User: The target is RDF protein: MRPLVYIRLTTLDGLELWLEHRELKSICRIAGGETEVGGWLVSESPEEIVKKVNEAWEMTEGGAL
The starting nanobody, numbered sequentially along its chain, is: QVQLQESGGGLVQAGDSLRLSCAASGRTSSINTMGWFRQAPGKEREFVAGIYLIGGITHYADFVKGRFTISRDNVKNTVYLQMNSLKPEDTAVYYCAAEESLGLPGDPEDYDYWGQGTQVTVSS

Co-folded model of the target and the binder:
Amino acid sequence: MRPLVYIRLTTLDGLELWLEHRELKSICRIAGGETEVGGWLVSESPEEIVKKVNEAWEMTEGGAL
Amino acid sequence: QVQLQESGGGLVQAGDSLRLSCAASGRTSSINTMGWFRQAPGKEREFVAGIYLIGGITHYADFVKGRFTISRDNVKNTVYLQMNSLKPEDTAVYYCAAEESLGLPGDPEDYDYWGQGTQVTVSS
């Protein structure tokens, strides 16, 4: 069982949002260039979100060894 | 609702190559991760390879050792598993799986949708 991974995102209001990796679903671009993920509107692009998730996994698996 | 259909399985000899395909249909815009698992008789289902559809980042089980490659066709909502240097130990039913999240690629409990599987048999 792999540990839970959280990533930090930024709401459109500038607030800090932490989502657990299983909450990172229904990712789509919104007509203003913003991103919707897990029911939240965030300033990160879909590609930035994926990069953050992948980096978090690498830190839990590769960095500790 | 998402449906997954595997294809490309068959009987091959050791050392051969085989390419599996998995076509997704239905509400595919919600899918962010796809992967391949396999299950041999009497064994537990095991992760083979996964891909995050955004950005194309891939993950592989250790036993793959560069022999298999997962890839995608952005236009057709299809992922592929290119299997090279096949061994009799690779004999299994191969399952395509998909999930809406960017979850842990190797954890089958994270996957929401599963295909019915395609048999790969590698004779010595």

Advisor: All structures and binding outcomes here are computed rather than measured.

User: In the binder, CDR2's Y52 rests on target V50 and V53 and hydrogen-bonds to W57, while CDR3's G103 grazes target H21 and W57. What is the expected affinity change for Y52N with G103L?

Advisor: A decrease. No reliable pose emerges; losing the ring or crowding position 103 could be responsible.

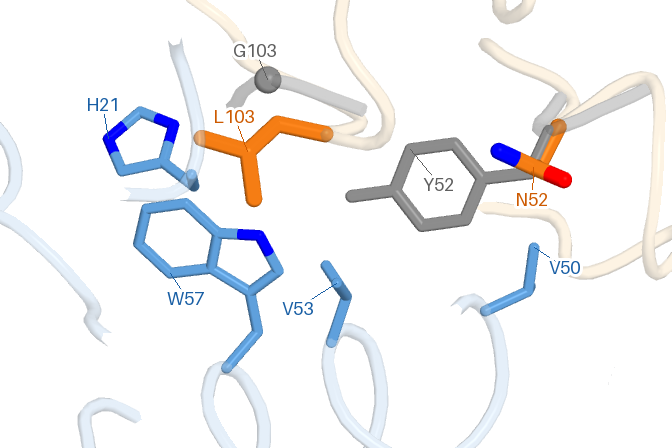
Y52N and G103L are overlaid on the earlier pose near target V50 and W57, with old side chains gray, new ones orange and target residues blue. The close-ups each come from a single predicted structure, whose polar contacts are dashed; the discussion ignores those that don't recur across predictions.

User: Binder L102, in CDR3, sits against target L24, I27, V50 and V53. Does L102E with Y52F help or hurt?

Advisor: It hurts predicted binding, and the pose is uncertain. A charge probably suits that hydrophobic patch poorly, though this trial doesn't separate the mutations.

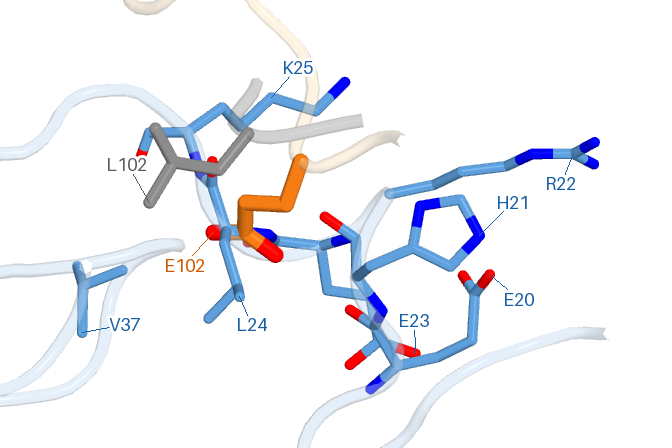
L102E is overlaid on the earlier pose near target R22, L24 and K25.

User: In CDR3, S101 touches target R22, and L104 touches target W57. Suppose S101N and L104V are introduced. What happens to binding?

Advisor: It is predicted to weaken. The shorter valine may reach W57 less well, but there is no dependable pose to check.

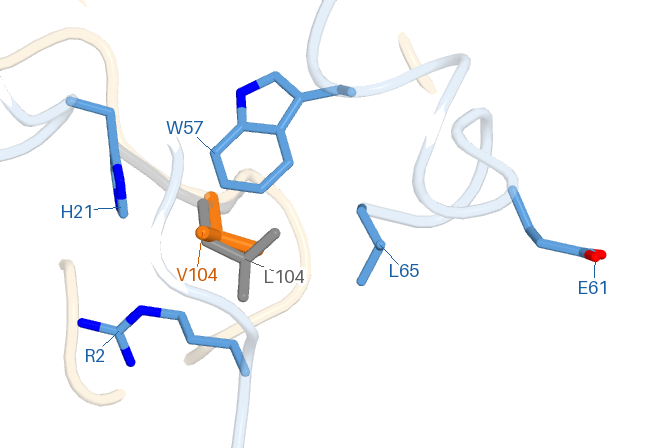
L104V is shown near target W57, E61 and L65.

User: CDR3's E99 has no stable target contact. What affinity change is expected for E99D?

Advisor: None to speak of. Aspartate makes no stable contact either, and the starting design remains the parent sequence.

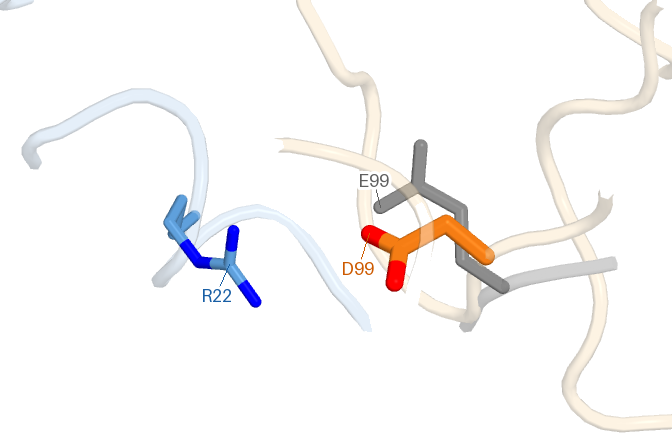
E99D is shown with target R22.

User: CDR3's D110 forms a salt bridge with target R22. Does D110E help or hurt?

Advisor: It helps predicted binding greatly and enters the parent sequence. E110 keeps the bridge and adds a hydrogen bond to target H21, plausibly because glutamate reaches farther into this basic region. Binder E109's backbone also bonds to target R2, although binder L102 loses target I27.

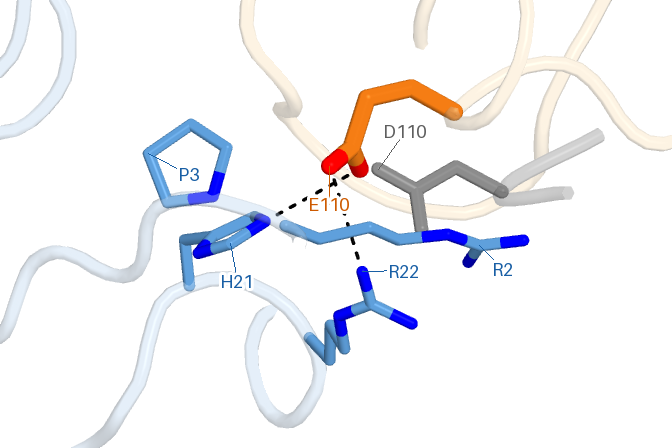
D110E is shown with target R2, H21 and R22.

User: Binder L104 now lies against target W57 and E61, while CDR1's T33 has no lasting contact. Suppose T33V and L104N are introduced. What happens?

Advisor: Binding is predicted to improve, and both join the parent sequence. N104 stays on W57 and hydrogen-bonds to E61, suggesting that an amide suits this acidic neighbor. V33 makes no lasting contact but could act indirectly. Binder N32 gains a hydrogen bond to target L24's backbone and binder H59 meets target E58, while binder E100 eases off target K25.

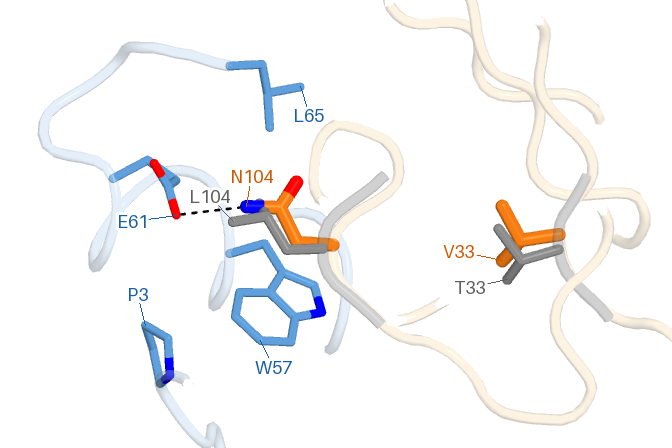
L104N and T33V are shown with target W57 and E61.

User: Binder Y52 now touches target V50 and N54, and binder E110 pairs with target R2 and H21. What is the expected affinity change for Y52N with E110D?

Advisor: A decrease. N52 keeps V50 and hydrogen-bonds to N54, but binder I57 and H59 lose N54. D110 loses the salt bridge and hydrogen bond, presumably through shorter reach. A new bond from binder G103's backbone to target W57 apparently cannot compensate.

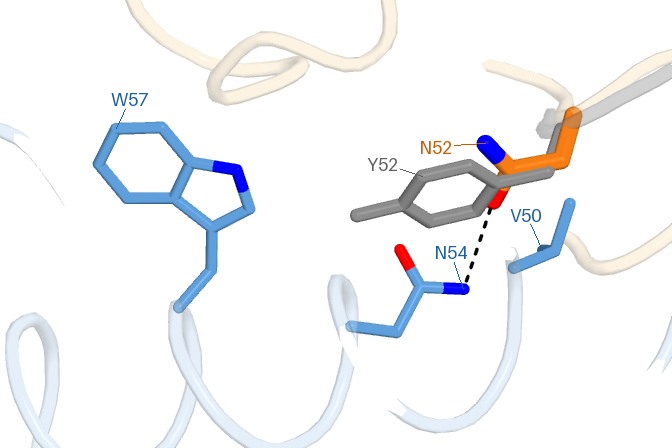
Y52N is shown with target V50, N54 and W57.

User: Binder N104 touches target W57 and hydrogen-bonds to E61. Does N104I help or hurt?

Advisor: It hurts, by prediction. Isoleucine contacts target W57, E61 and L65, but its side chain cannot hydrogen-bond, and binder N32's bond also disappears. Polarity seems worth more here than extra hydrophobic contact.

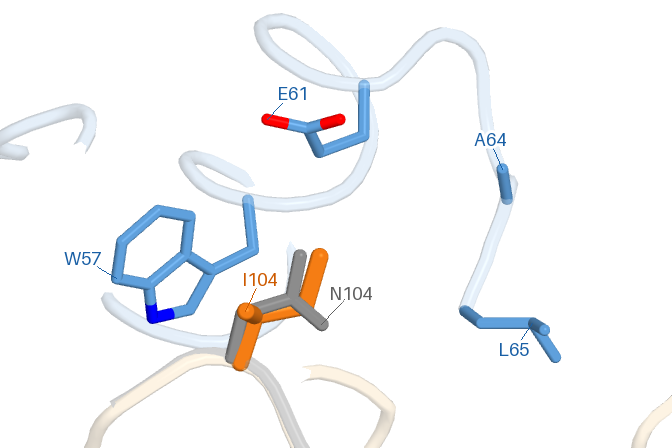
N104I is shown with target W57, E61 and L65.

User: Binder S101 lies against target R22 and K25, and binder G103 still skims H21 and W57. Suppose they become S101Y and G103S. What happens?

Advisor: Modelled binding weakens. Y101 trades target K25 for H21, while S103 adds little. Binder E110 gains packing against target R2, but binder N32 and H59 lose target L24 and E58 respectively, perhaps because added bulk shifts the fit.

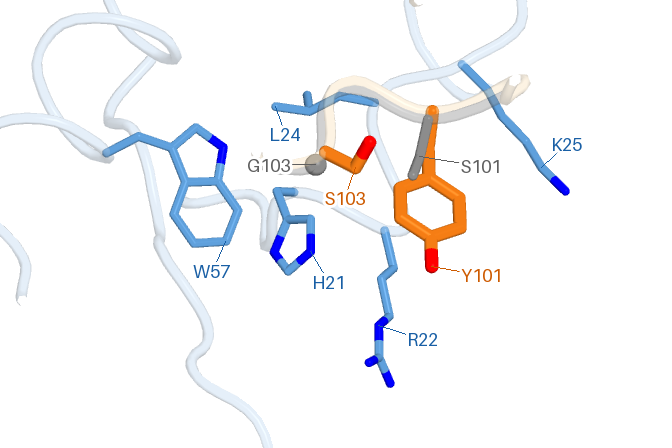
S101Y and G103S are shown with target H21, R22 and K25.

User: Binder L102 covers its hydrophobic patch and bonds through its backbone to target W57. What affinity change is expected for L102K with neighboring S101L?

Advisor: A large decrease, with no trustworthy pose. Burying lysine's charge is a plausible cost, though S101L may contribute.

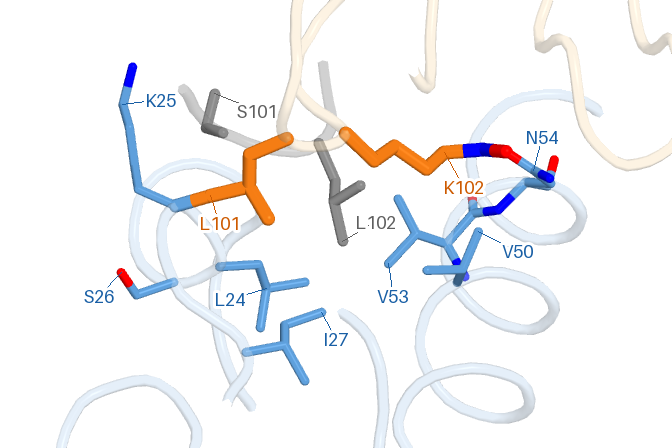
L102K and S101L are shown with target L24, I27, V50 and V53.

User: Binder G103 brushes target H21 and W57, and binder N104 engages W57 and E61. Does G103I with N104Y help or hurt?

Advisor: Neither, in the prediction, so the parent sequence stays. I103 remains peripheral, and Y104 touches target R2, W57 and E61 without the hydrogen bond. Binder L102 gains a backbone bond to target L24, and binder D107 a salt bridge to R2, possibly offsetting contacts lost at binder N32, H59 and S101.

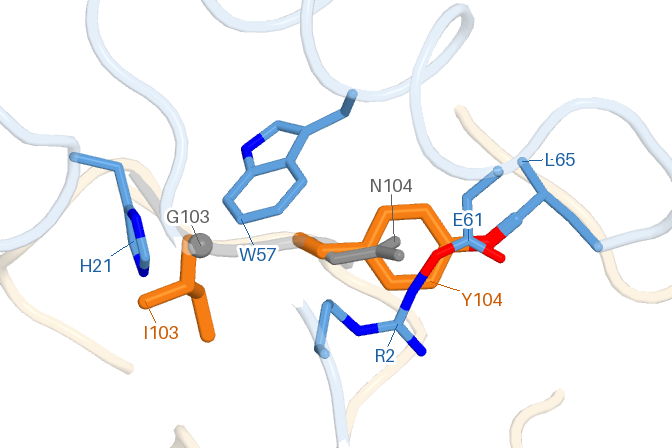
N104Y and G103I are shown with target R2, W57 and E61.

User: In CDR2, I54 nestles against target I27, P46, E47 and V50, and I57 against target N54. Suppose I54W and I57T are introduced. What happens?

Advisor: Predicted binding weakens sharply. W54 keeps I27 and P46 and reaches target R29, but leaves E47 and V50, while T57 hardly meets N54. Tryptophan may be too bulky, and threonine too small, to fit along this helix.

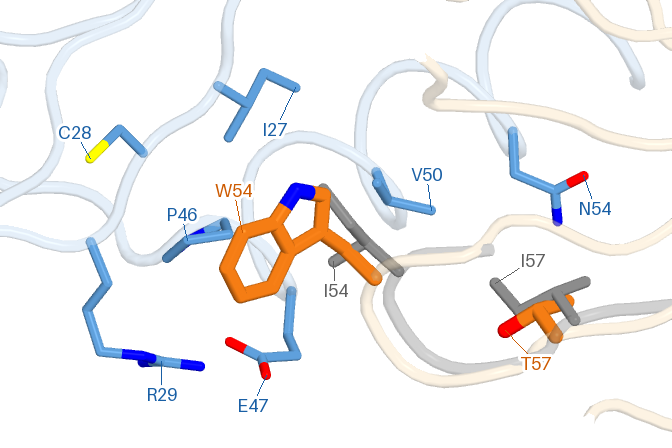
I54W and I57T are shown with target I27, R29, P46 and N54.

User: Binder Y52 still rests on target V50 and N54, and binder E110 holds R2 and H21. What is the expected affinity change for Y52K with E110D?

Advisor: A large decrease. No clear pose emerges, but a charge beside V50 and a shortened acid could both be costly.

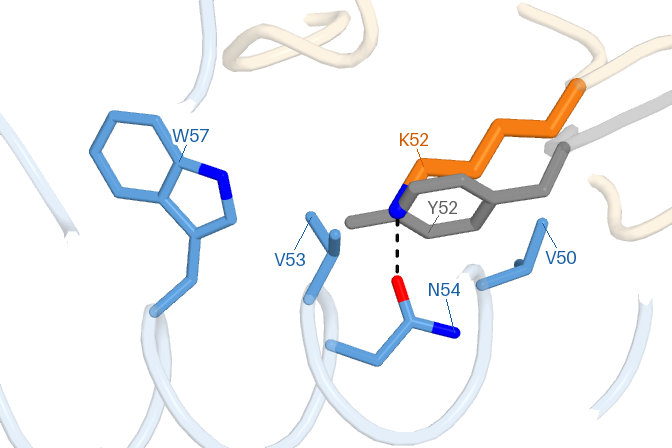
Y52K is shown with target V50, V53, N54 and W57.

User: With binder I57 on target N54 and binder L102 on the hydrophobic patch, does I57P with L102K help or hurt?

Advisor: It badly hurts predicted binding and leaves the pose unresolved. Proline may distort CDR2, while lysine again brings charge to a nonpolar surface.

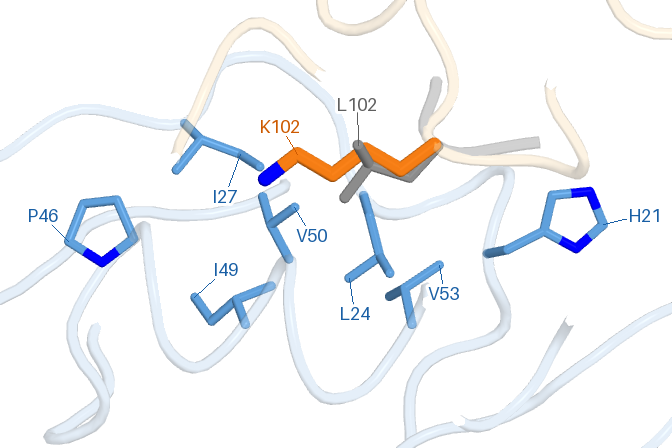
L102K is overlaid on the earlier pose near target L24, I27, V50 and V53.

User: Suppose those same positions take I57Q and L102Y. What happens?

Advisor: Binding is expected to weaken greatly, again without a reliable pose. The patch may lack room for tyrosine, though glutamine's share is unknown.

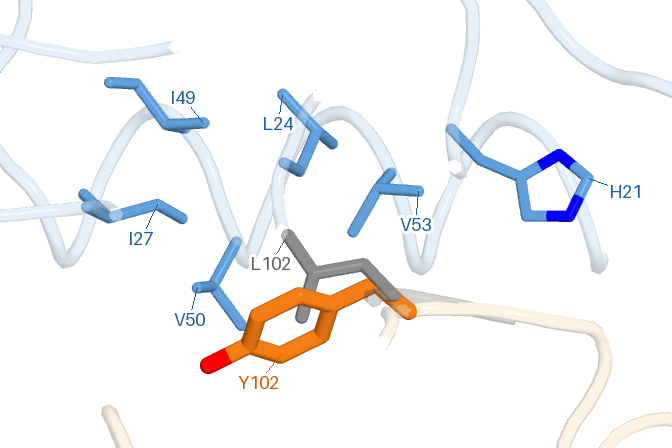
L102Y is shown with target L24, I27, V50 and V53.

User: Binder Y52 contacts target V50 and N54, and binder G103 grazes H21 and W57. What affinity change is expected for Y52F with G103A?

Advisor: An increase, and both enter the parent sequence. Their own contacts are unchanged, but binder L102 gains a backbone bond to target L24, and binder P105 meets target L65. Binder N32 and S101 lose target L24 and K25 respectively. The hydroxyl seems dispensable and alanine may steady the loop, though neither mutation is tested alone.

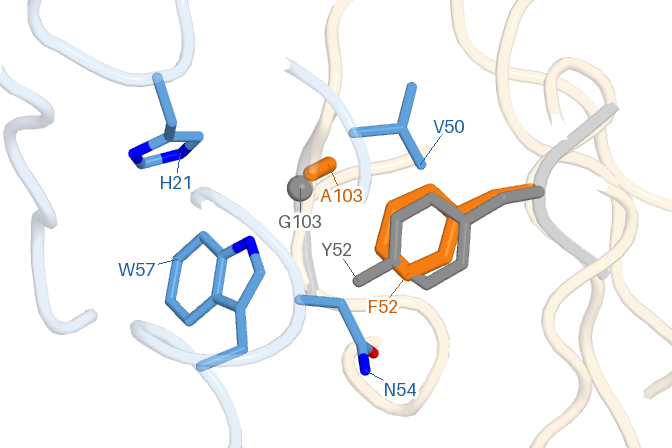
Y52F and G103A are shown with target H21, V50, N54 and W57.

User: In CDR3, E100 skims target L24 and K25, and D107 leans on target R2. Does E100D with D107Y help or hurt?

Advisor: It hurts computed binding. D100 remains marginal, and Y107 touches target R2 and P3. Removing a negative charge near R2 may outweigh the added packing.

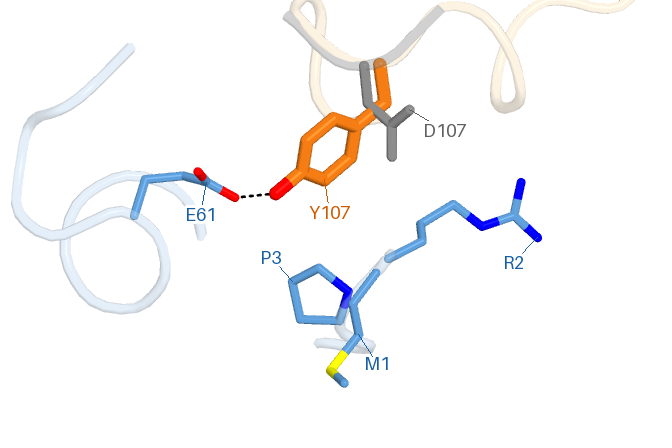
D107Y is shown with target R2 and P3.

User: Binder I57 touches target N54, and CDR3's P105 touches target L65. Suppose I57V and P105Y are introduced. What happens?

Advisor: Predicted binding falls steeply, with no convincing pose. Valine offers less reach, and replacing proline may loosen CDR3; either could matter.

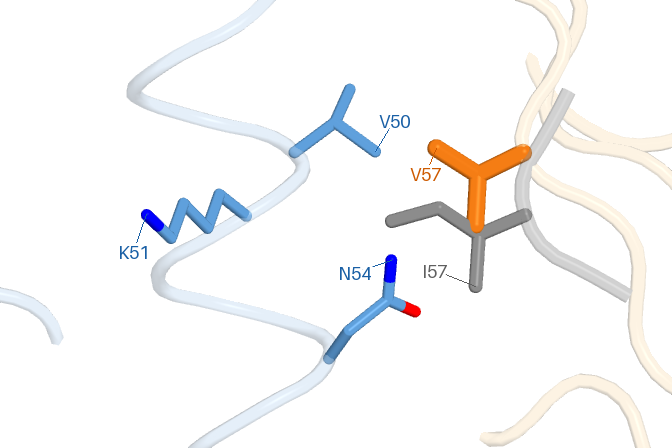
I57V is shown with target V50, K51 and N54.

User: Binder S101 contacts target R22, and binder A103 brushes H21 and W57. What is the expected affinity change for S101R with A103T?

Advisor: A large decrease. R101 lies against target R22 and K25, where like charges may repel, and T103 remains peripheral. Binder H59 loses target E58, and both it and binder P105 lose target L65.

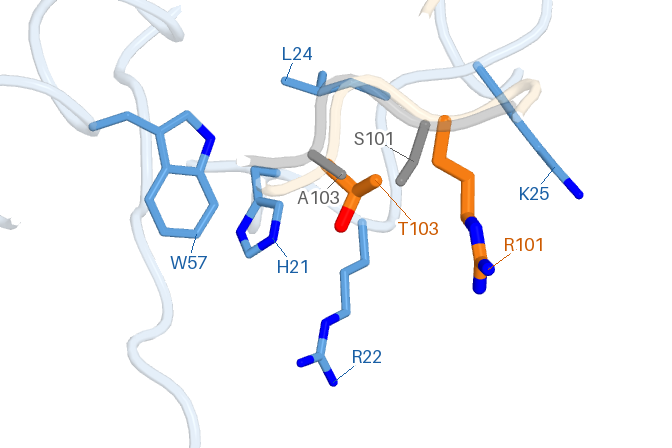
S101R and A103T are shown with target H21, R22, K25 and W57.

User: Which design is best overall?

Advisor: The one carrying T33V, Y52F, G103A, L104N and D110E, which has a confidently modelled interface and is predicted to bind far better than the start: QVQLQESGGGLVQAGDSLRLSCAASGRTSSINVMGWFRQAPGKEREFVAGIFLIGGITHYADFVKGRFTISRDNVKNTVYLQMNSLKPEDTAVYYCAAEESLANPGDPEEYDYWGQGTQVTVSS

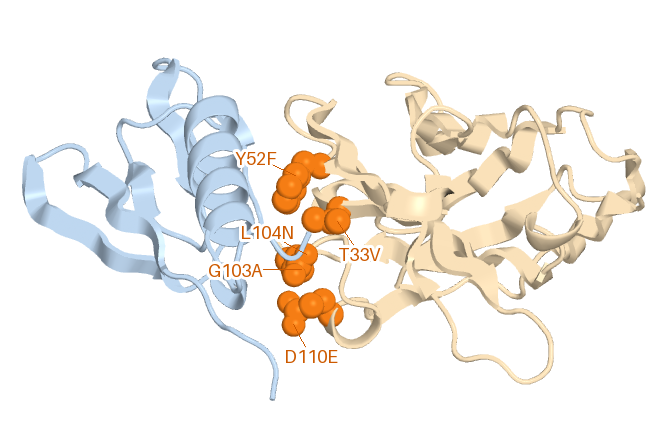
The final complex shows the target in pale blue, the binder in pale orange and the mutated side chains as orange spheres.

User: What does this target want from a binder?

Advisor: The predictions favor a hydrophobic center: binder L102 on target L24, I27, V50 and V53, with an aromatic ring at 52 and isoleucine at 54 meeting V50. Binder I57 and H59 hold target N54.

Around it, they favor polar partners. The clearest case is binder E110, which reaches target R2 and H21, with binder D107 and E109 also beside R2. At 104, asparagine fares better than isoleucine, although its bond to target E61 is absent from the final model. Small residues at 101 and 103 and proline at 105 appear to suit CDR3.

They disfavor charge or a large ring at 102, loss of the ring at 52, tryptophan at 54, replacing I57, and larger or positive residues at 101. Those warnings come from paired mutations, so each remains an inference.